The surface covered here, on an acyl-CoA thioester hydrolase from Micrococcaceae, consists of a strand and a neighbouring helix. A 65-residue minibinder lies against it. All structures and binding outcomes below come from computation, not measurement.

Target: MTRPGRAFVCPMPLRWSDQDLNAHVNNAKVVTLFEEARLQASAVWFRQAPQGPRLVRSLTVDYLHPLLYGEATTAHVWISRIGRTSFVVHHDLLQRGQACATGRSVMVHVDAETGQPTPIGAEMREALAAALIPDENSADDGATPRTPAAG

Starting binder: QDYFTFVIERDGEFDATVTAYDEDGNVLGTANAHADDDDEEGVRVVLYDVDDDDISYIEIFFIDN

Co-folded model of the target and the binder:
Amino acid sequence: MTRPGRAFVCPMPLRWSDQDLNAHVNNAKVVTLFEEARLQASAVWFRQAPQGPRLVRSLTVDYLHPLLYGEATTAHVWISRIGRTSFVVHHDLLQRGQACATGRSVMVHVDAETGQPTPIGAEMREALAAALIPDENSADDGATPRTPAAG
Amino acid sequence: QDYFTFVIERDGEFDATVTAYDEDGNVLGTANAHADDDDEEGVRVVLYDVDDDDISYIEIFFIDN
């Protein structure tokens, strides 16, 4: 019997030097915070399973509210999809229970020698599946697809 | 100071394309970065003439060489 999926949650300490004159943390630091959050989550997810090399194929970051220095900040990290060679990691930064930045990373499992995408093996797949939180389909996934305006 | 900058830390030789968008989906700026396969300190991305406050979202795509 499996329990409902839940996100990995970790503190994300903000540094004084990351703020601007309005005590707002620079949006560029969000990318770094998401990378750190992914590393911390994967250390837990793969604690008892092999983790082969993987690469970030793409990263999307949505800036919803300014991050404030001096506020307690947490990252929430989960997996929304597991494919044959890839999986999608979501990561949110929250302050005061509000998502200030959200993002997703498409991760690709690769062969260590060739660098080419390679199937996710059974043990790695089981570890990822334990971290899977199925998306709400259709009406309210929280992320409207973003299409660049034609240049 | 109108630029948006950060470091990408990823193993291997790659190119990255970074695009910043406003809330209407208009492109505010695009940057490319290249990392050599022996580069351990990461690669810096700079989007010149992009005001941090105007950015609604960014996309980063990686191309392996």

The binder's fifth strand pairs with target residues Arg57 to Tyr63 through backbone hydrogen bonds, while its first strand rests on the helix. Each mutant is built on, and compared with, the baseline: the best design so far.

## Mutant 1

What effect does V7N/Y21V/E59L have on binding?

Prediction: Unfavourable; binding suffers. No reliable binding pose emerges. In the baseline, binder Glu59 rests on target Thr60, binder Val7 grazes target Thr32, and binder Tyr21 makes no lasting contact. The three effects cannot be separated.

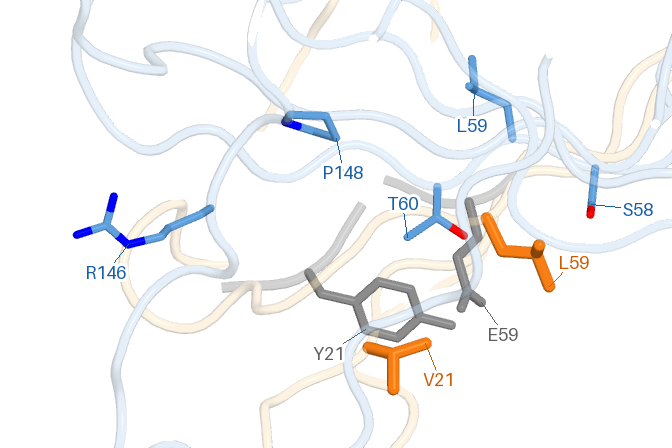
E59L and Y21V with target Ser58, Leu59 and Thr60, showing old side chains in gray, new in orange and target residues in blue. Throughout, dashed lines are the polar contacts of just the one model drawn; only those that persist from model to model count as bonds in the text.

## Mutant 2

With V27T/Y57L/I58L/I60Y, would the binder hold on more firmly?

Prediction: No, less firmly. The pose is uncertain. Three changes fall in the pairing strand, where binder Tyr57, Ile58 and Ile60 lie against target Asp62, Val61 and Leu59 respectively. Tyrosine may be too bulky at 60.

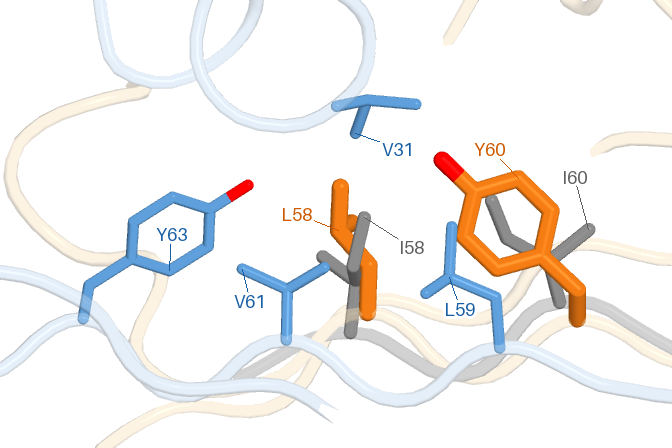
I60Y and I58L, overlaid on the earlier pose, with target Val31, Leu59 and Val61.

## Mutant 3

Does F14Y/F62Q improve binding?

Prediction: No, it makes binding worse. The model cannot place this mutant reliably. Binder Phe14 has no stable contact, whereas binder Phe62 covers target Val56 and Arg57, so losing that ring is the likelier cause.

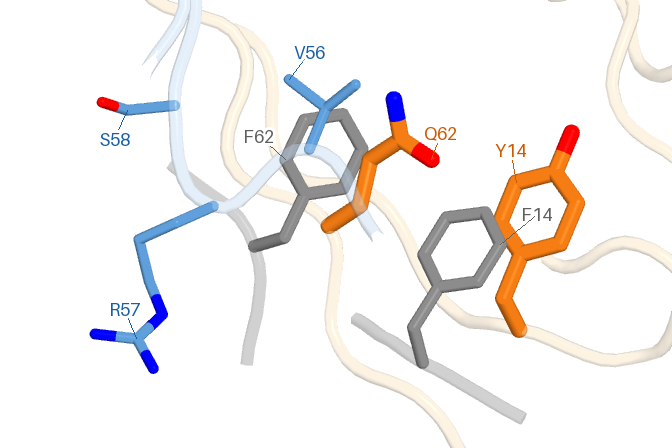
F62Q and F14Y with target Val56, Arg57 and Ser58.

## Mutant 4

Would F4Y/F62Y bind more weakly than the baseline, or more strongly?

Prediction: More weakly, most likely. No dependable pose appears. Binder Phe4, against target Asn27 and Ala28, and binder Phe62 each gain a hydroxyl, which can be costly to bury without a partner.

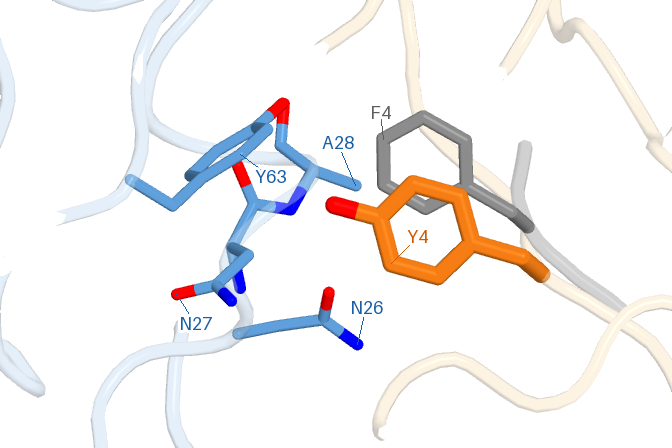
F4Y with target Asn26, Asn27, Ala28 and Tyr63.

## Mutant 5

How does F4V/S56L/E59L/F61L affect binding?

Prediction: Unfavourably. The placement is unresolved. The binder gives up rings that meet target Ala28 and Ser58, while leucines replace its Glu59 and its small Ser56, whose backbone bonds to target Tyr63. Any of these could matter.

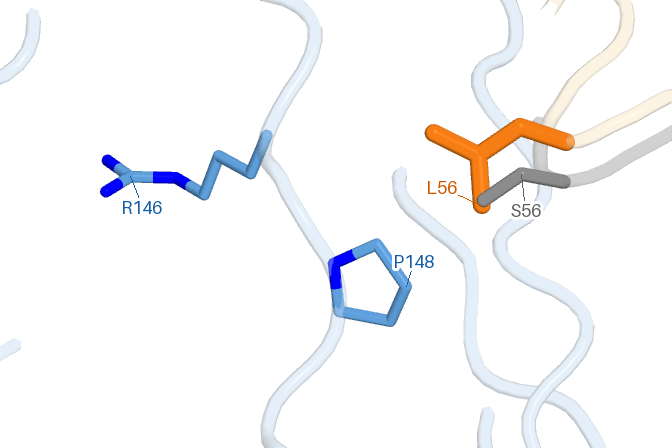
S56L with target Arg146 and Pro148.

## Mutant 6

Would F4L/G25Q/S56G/E59L tighten the binder's grip?

Prediction: No, it loosens it. There is no trustworthy pose. Binder position 25 has no regular contact to lose, but Phe4's ring leaves the target helix, and flexible glycine at binder position 56 may unsettle the pairing strand.

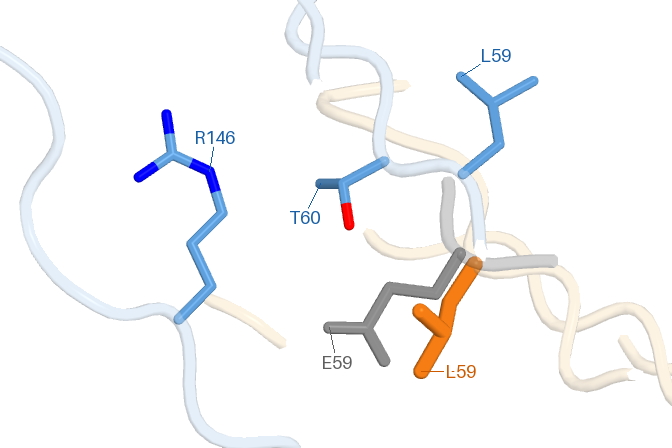
E59L, overlaid on the earlier pose, with target Leu59, Thr60 and Arg146.

## Mutant 7

Is binding improved by R10A/H34N?

Prediction: No, it worsens. The binder's position is again uncertain. Its His34 has no lasting contact, but its Arg10 lies against target Leu55, which alanine is probably too short to reach.

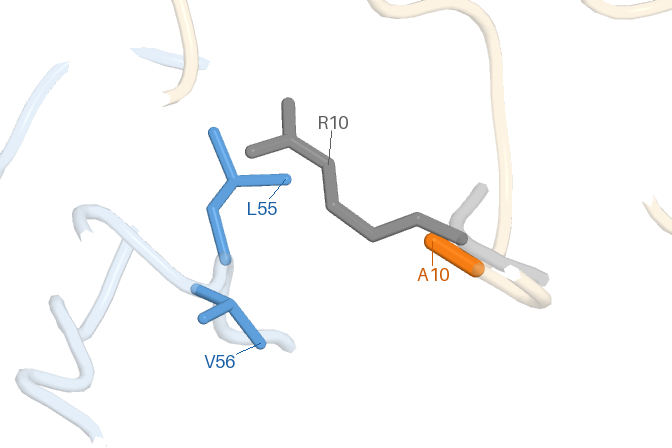
R10A with target Leu55 and Val56.

## Mutant 8

Is E9R/A16Y/S56A/I58L a weaker binder than the baseline, or a stronger one?

Prediction: Stronger, most likely. Binder Ala56 and Leu58 retain backbone bonds to target Tyr63 and Val61, though Leu58 packs less than isoleucine did. Binder Arg9 only grazes target Glu35, but replaces a like charge with an opposite one, which may help. Binder Asp52 loses a hydrogen bond to target Asn27, and binder Asp53 nears the like-charged target Asp20, so contacts explain the gain poorly. All four changes enter the baseline.

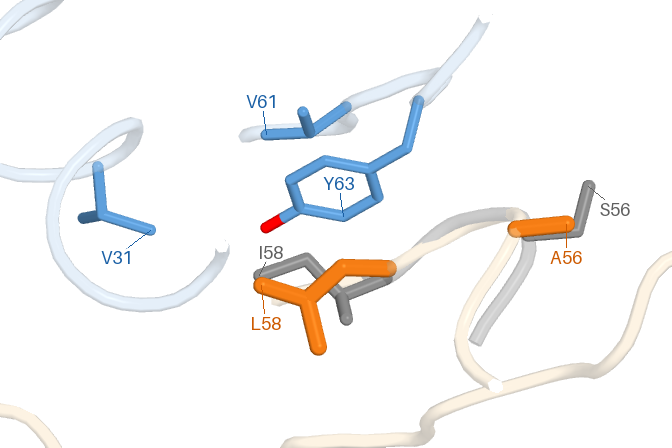
I58L and S56A with target Val31, Val61 and Tyr63.

## Mutant 9

What does D53N/L58Q/I60V/D64F do to binding?

Prediction: Binding suffers badly. No reliable pose remains. Although the binder sheds a negative charge near target Asp20, it puts polar glutamine opposite target Val61 and a shorter side chain opposite target Leu59, plausibly spoiling a hydrophobic seam.

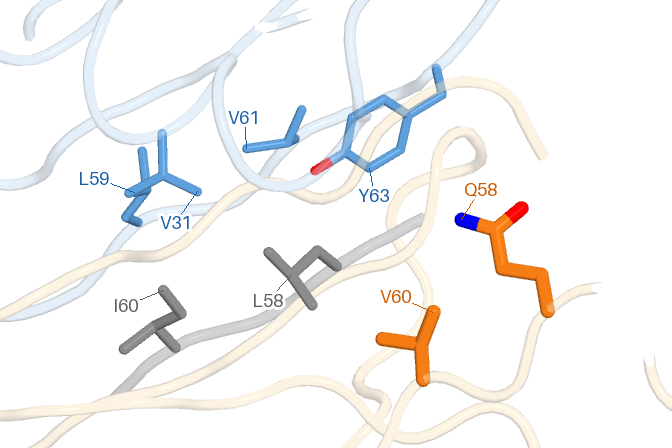
L58Q and I60V, overlaid on the earlier pose, with target Val31, Leu59 and Val61.

## Mutant 10

Would the binder hold more firmly with D52P/I55V/F61I?

Prediction: Yes, more firmly. Binder Pro52 loses aspartate's side-chain hydrogen bonds but still touches target Asn26 and bonds through its backbone to target Asn27; proline may steady this loop. Binder Val55 still meets target Tyr63, Ile61 only brushes target Ser58, and Arg10 gains contact with target Val56. All three changes are carried forward.

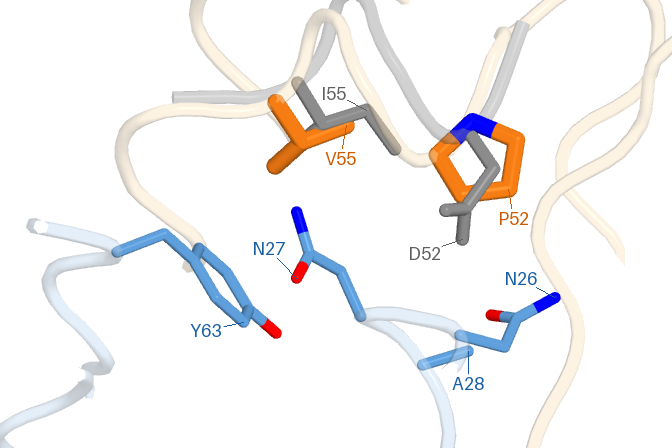
D52P and I55V with target Asn26, Asn27, Ala28 and Tyr63.

## Mutant 11

Does F4V/A56L strengthen binding?

Prediction: No, it makes binding much worse. The pose becomes unreliable. As in mutant 5, the binder loses its ring against target Asn27 and Ala28 and gains bulk near target Tyr63. Either could be responsible.

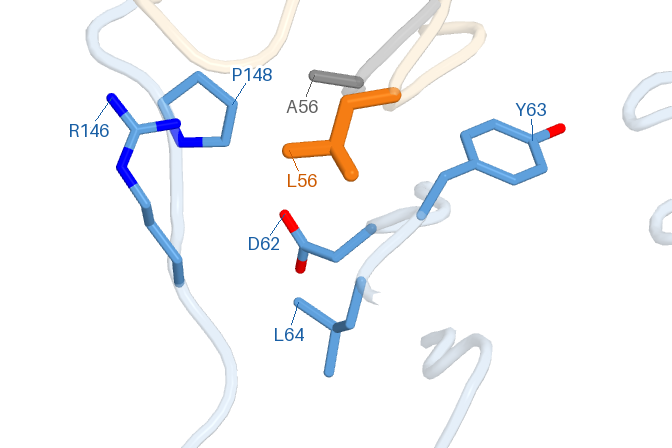
A56L, overlaid on the earlier pose, with target Asp62, Tyr63 and Leu64.

## Mutant 12

Would F6W/D11N/Y57R weaken binding or strengthen it?

Prediction: Weaken it, most likely. Binder Trp6 keeps phenylalanine's contact with target Val31 but loses target Ala28, and binder Arg10 leaves target Val56. Binder Arg57 forms a salt bridge with target Asp62, though it also approaches the positive target Arg104.

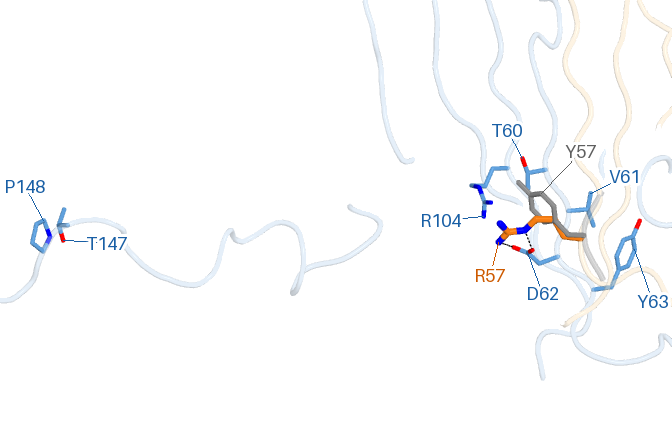
Y57R with target Thr60, Asp62 and Arg104.

## Mutant 13

How would you characterise the effect of E23D/E59D?

Prediction: Very unfavourable. The binder adopts a different pose, with its Asp59 forming a salt bridge to target Arg6 where Glu59 had rested on target Thr60. Binder position 23 stays out of contact, so shortening residue 59 is the likelier cause.

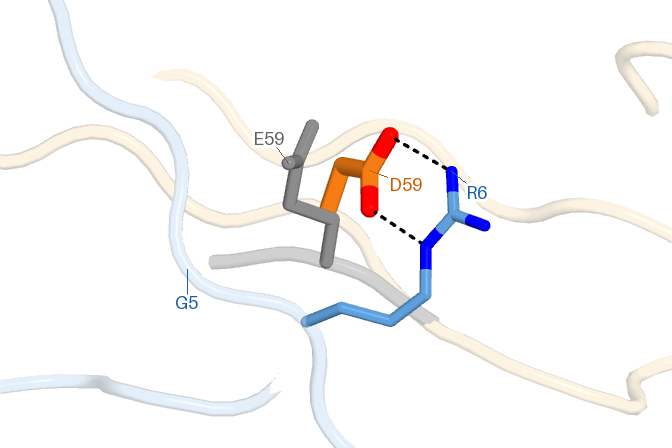
E59D with target Gly5 and Arg6, the old binder overlaid on the new pose.

## Mutant 14

Would R9Y/V55L/Y57I/I60M give a firmer hold?

Prediction: No, a far looser one. Binder Tyr9 loses arginine's contact with target Glu35, and binder Ile57 merely skims target Thr60 and Asp62. Binder Leu55 and Met60 preserve their contacts, but its Arg10, Pro52 and Glu59 each lose one.

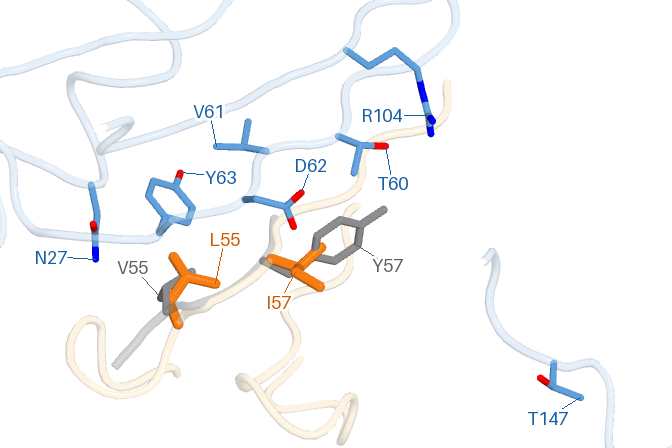
Y57I and V55L with target Thr60, Asp62 and Tyr63.

## Mutant 15

Does P52Y/L58F make binding better?

Prediction: No, much worse. No credible pose is found. Large rings replace binder Pro52, beside target Asn26, and binder Leu58, opposite target Val61. Crowding at either site is plausible.

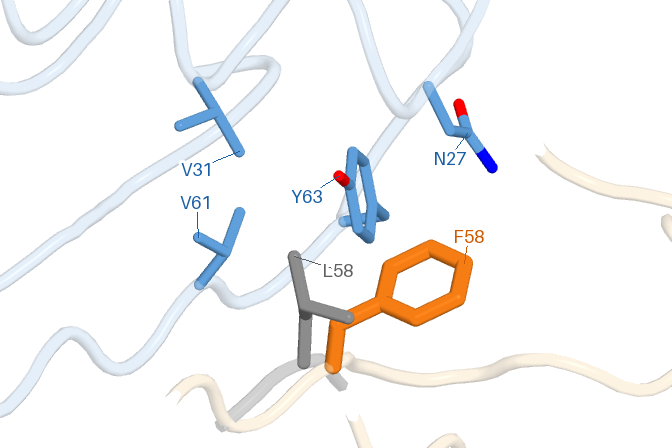
L58F with target Asn27, Val31, Val61 and Tyr63.

## Mutant 16

Would F14Y/Y57R bind more weakly or more strongly?

Prediction: More strongly, most likely. Binder Arg57 keeps tyrosine's contact with target Thr60 and adds a salt bridge to target Asp62, probably outweighing binder Glu59's lost contact with Thr60. Binder Tyr14 makes no stable contact. Both changes join the baseline, suggesting that their earlier setbacks came from accompanying changes.

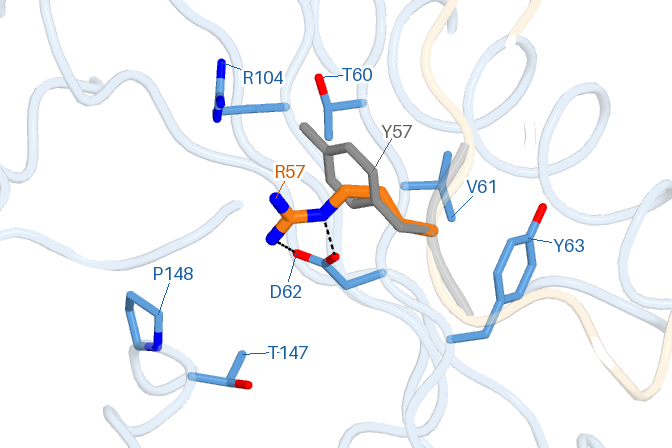
Y57R with target Thr60, Asp62 and Arg104.

## Mutant 17

What is the effect of T5E/I60M on binding?

Prediction: Favourable; binding improves. Binder Met60 keeps the backbone bond to target Leu59 but no longer packs against it, and binder Glu5, like threonine, only grazes target Ala28. Binder Arg9 gains a backbone hydrogen bond to target Glu35, though the changed residues' own contacts offer no explanation. Both changes are kept.

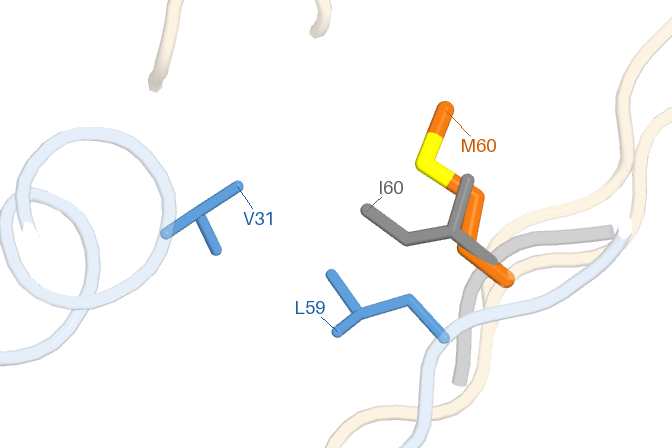
I60M with target Val31 and Leu59.

## Mutant 18

Would Q1S/V7P/F62Q make the binder hold more firmly?

Prediction: No, less firmly. Binder Gln62 retains its contacts with target Arg57 but loses target Val56. Proline may distort the binder's first strand: its Phe6 leaves target Ala28, and its Arg9 and Arg10 lose hydrogen bonds. New contacts, including a salt bridge from binder Arg9 to target Glu35, apparently do not compensate.

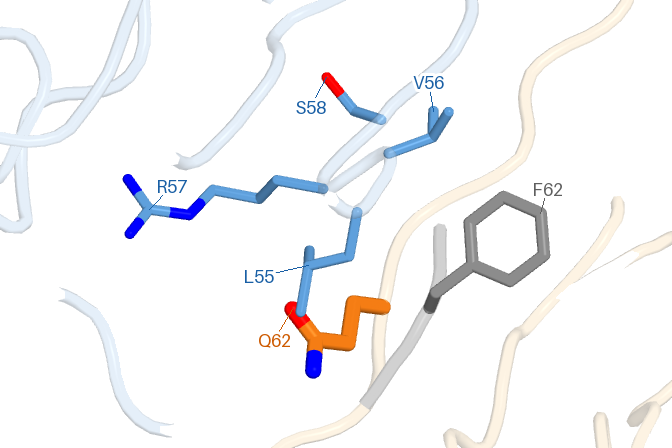
F62Q with target Leu55, Val56, Arg57 and Ser58.

## What the target wants

The best design is mutant 17, predicted to bind far better than the start, with a confidently modelled interface.

Final binder: QDYFEFVIRRDGEYDYTVTAYDEDGNVLGTANAHADDDDEEGVRVVLYDVDPDDVARLEMIFIDN

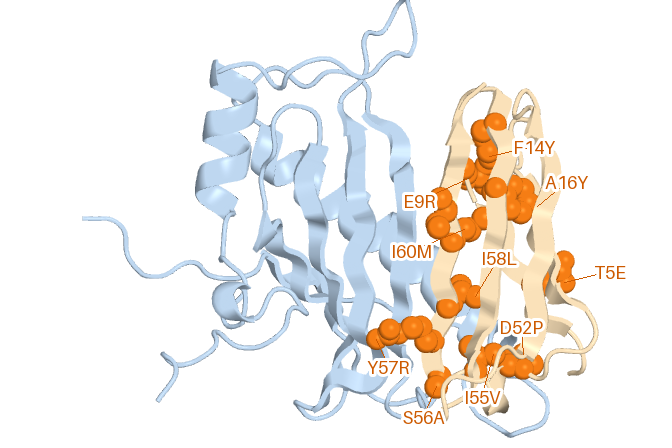
The final complex, with the target pale blue, the binder pale orange and side chains that differ from the start as orange spheres.

The predictions favour an intact strand pairing, with binder residues 56, 58, 60 and 62 bonded to the backbone of target Tyr63, Val61, Leu59 and Arg57. Along the binder's strand they prefer small alanine at 56, arginine at 57 to meet target Asp62, and medium-sized hydrophobic side chains at 58 and 60.

They also favour binder phenylalanines at 4 and 6 against the target helix and at 62 over target Val56, arginines at 9 and 10 near target Glu35 and Leu55, and proline at 52 beside target Asn26.

Changes to avoid on this evidence are replacing those phenylalanines or binder Glu59, placing leucine or glycine at binder position 56, adding rings at 58 or 60, and putting glutamine at 58. Because every mutant combines several changes, each of these preferences remains an inference.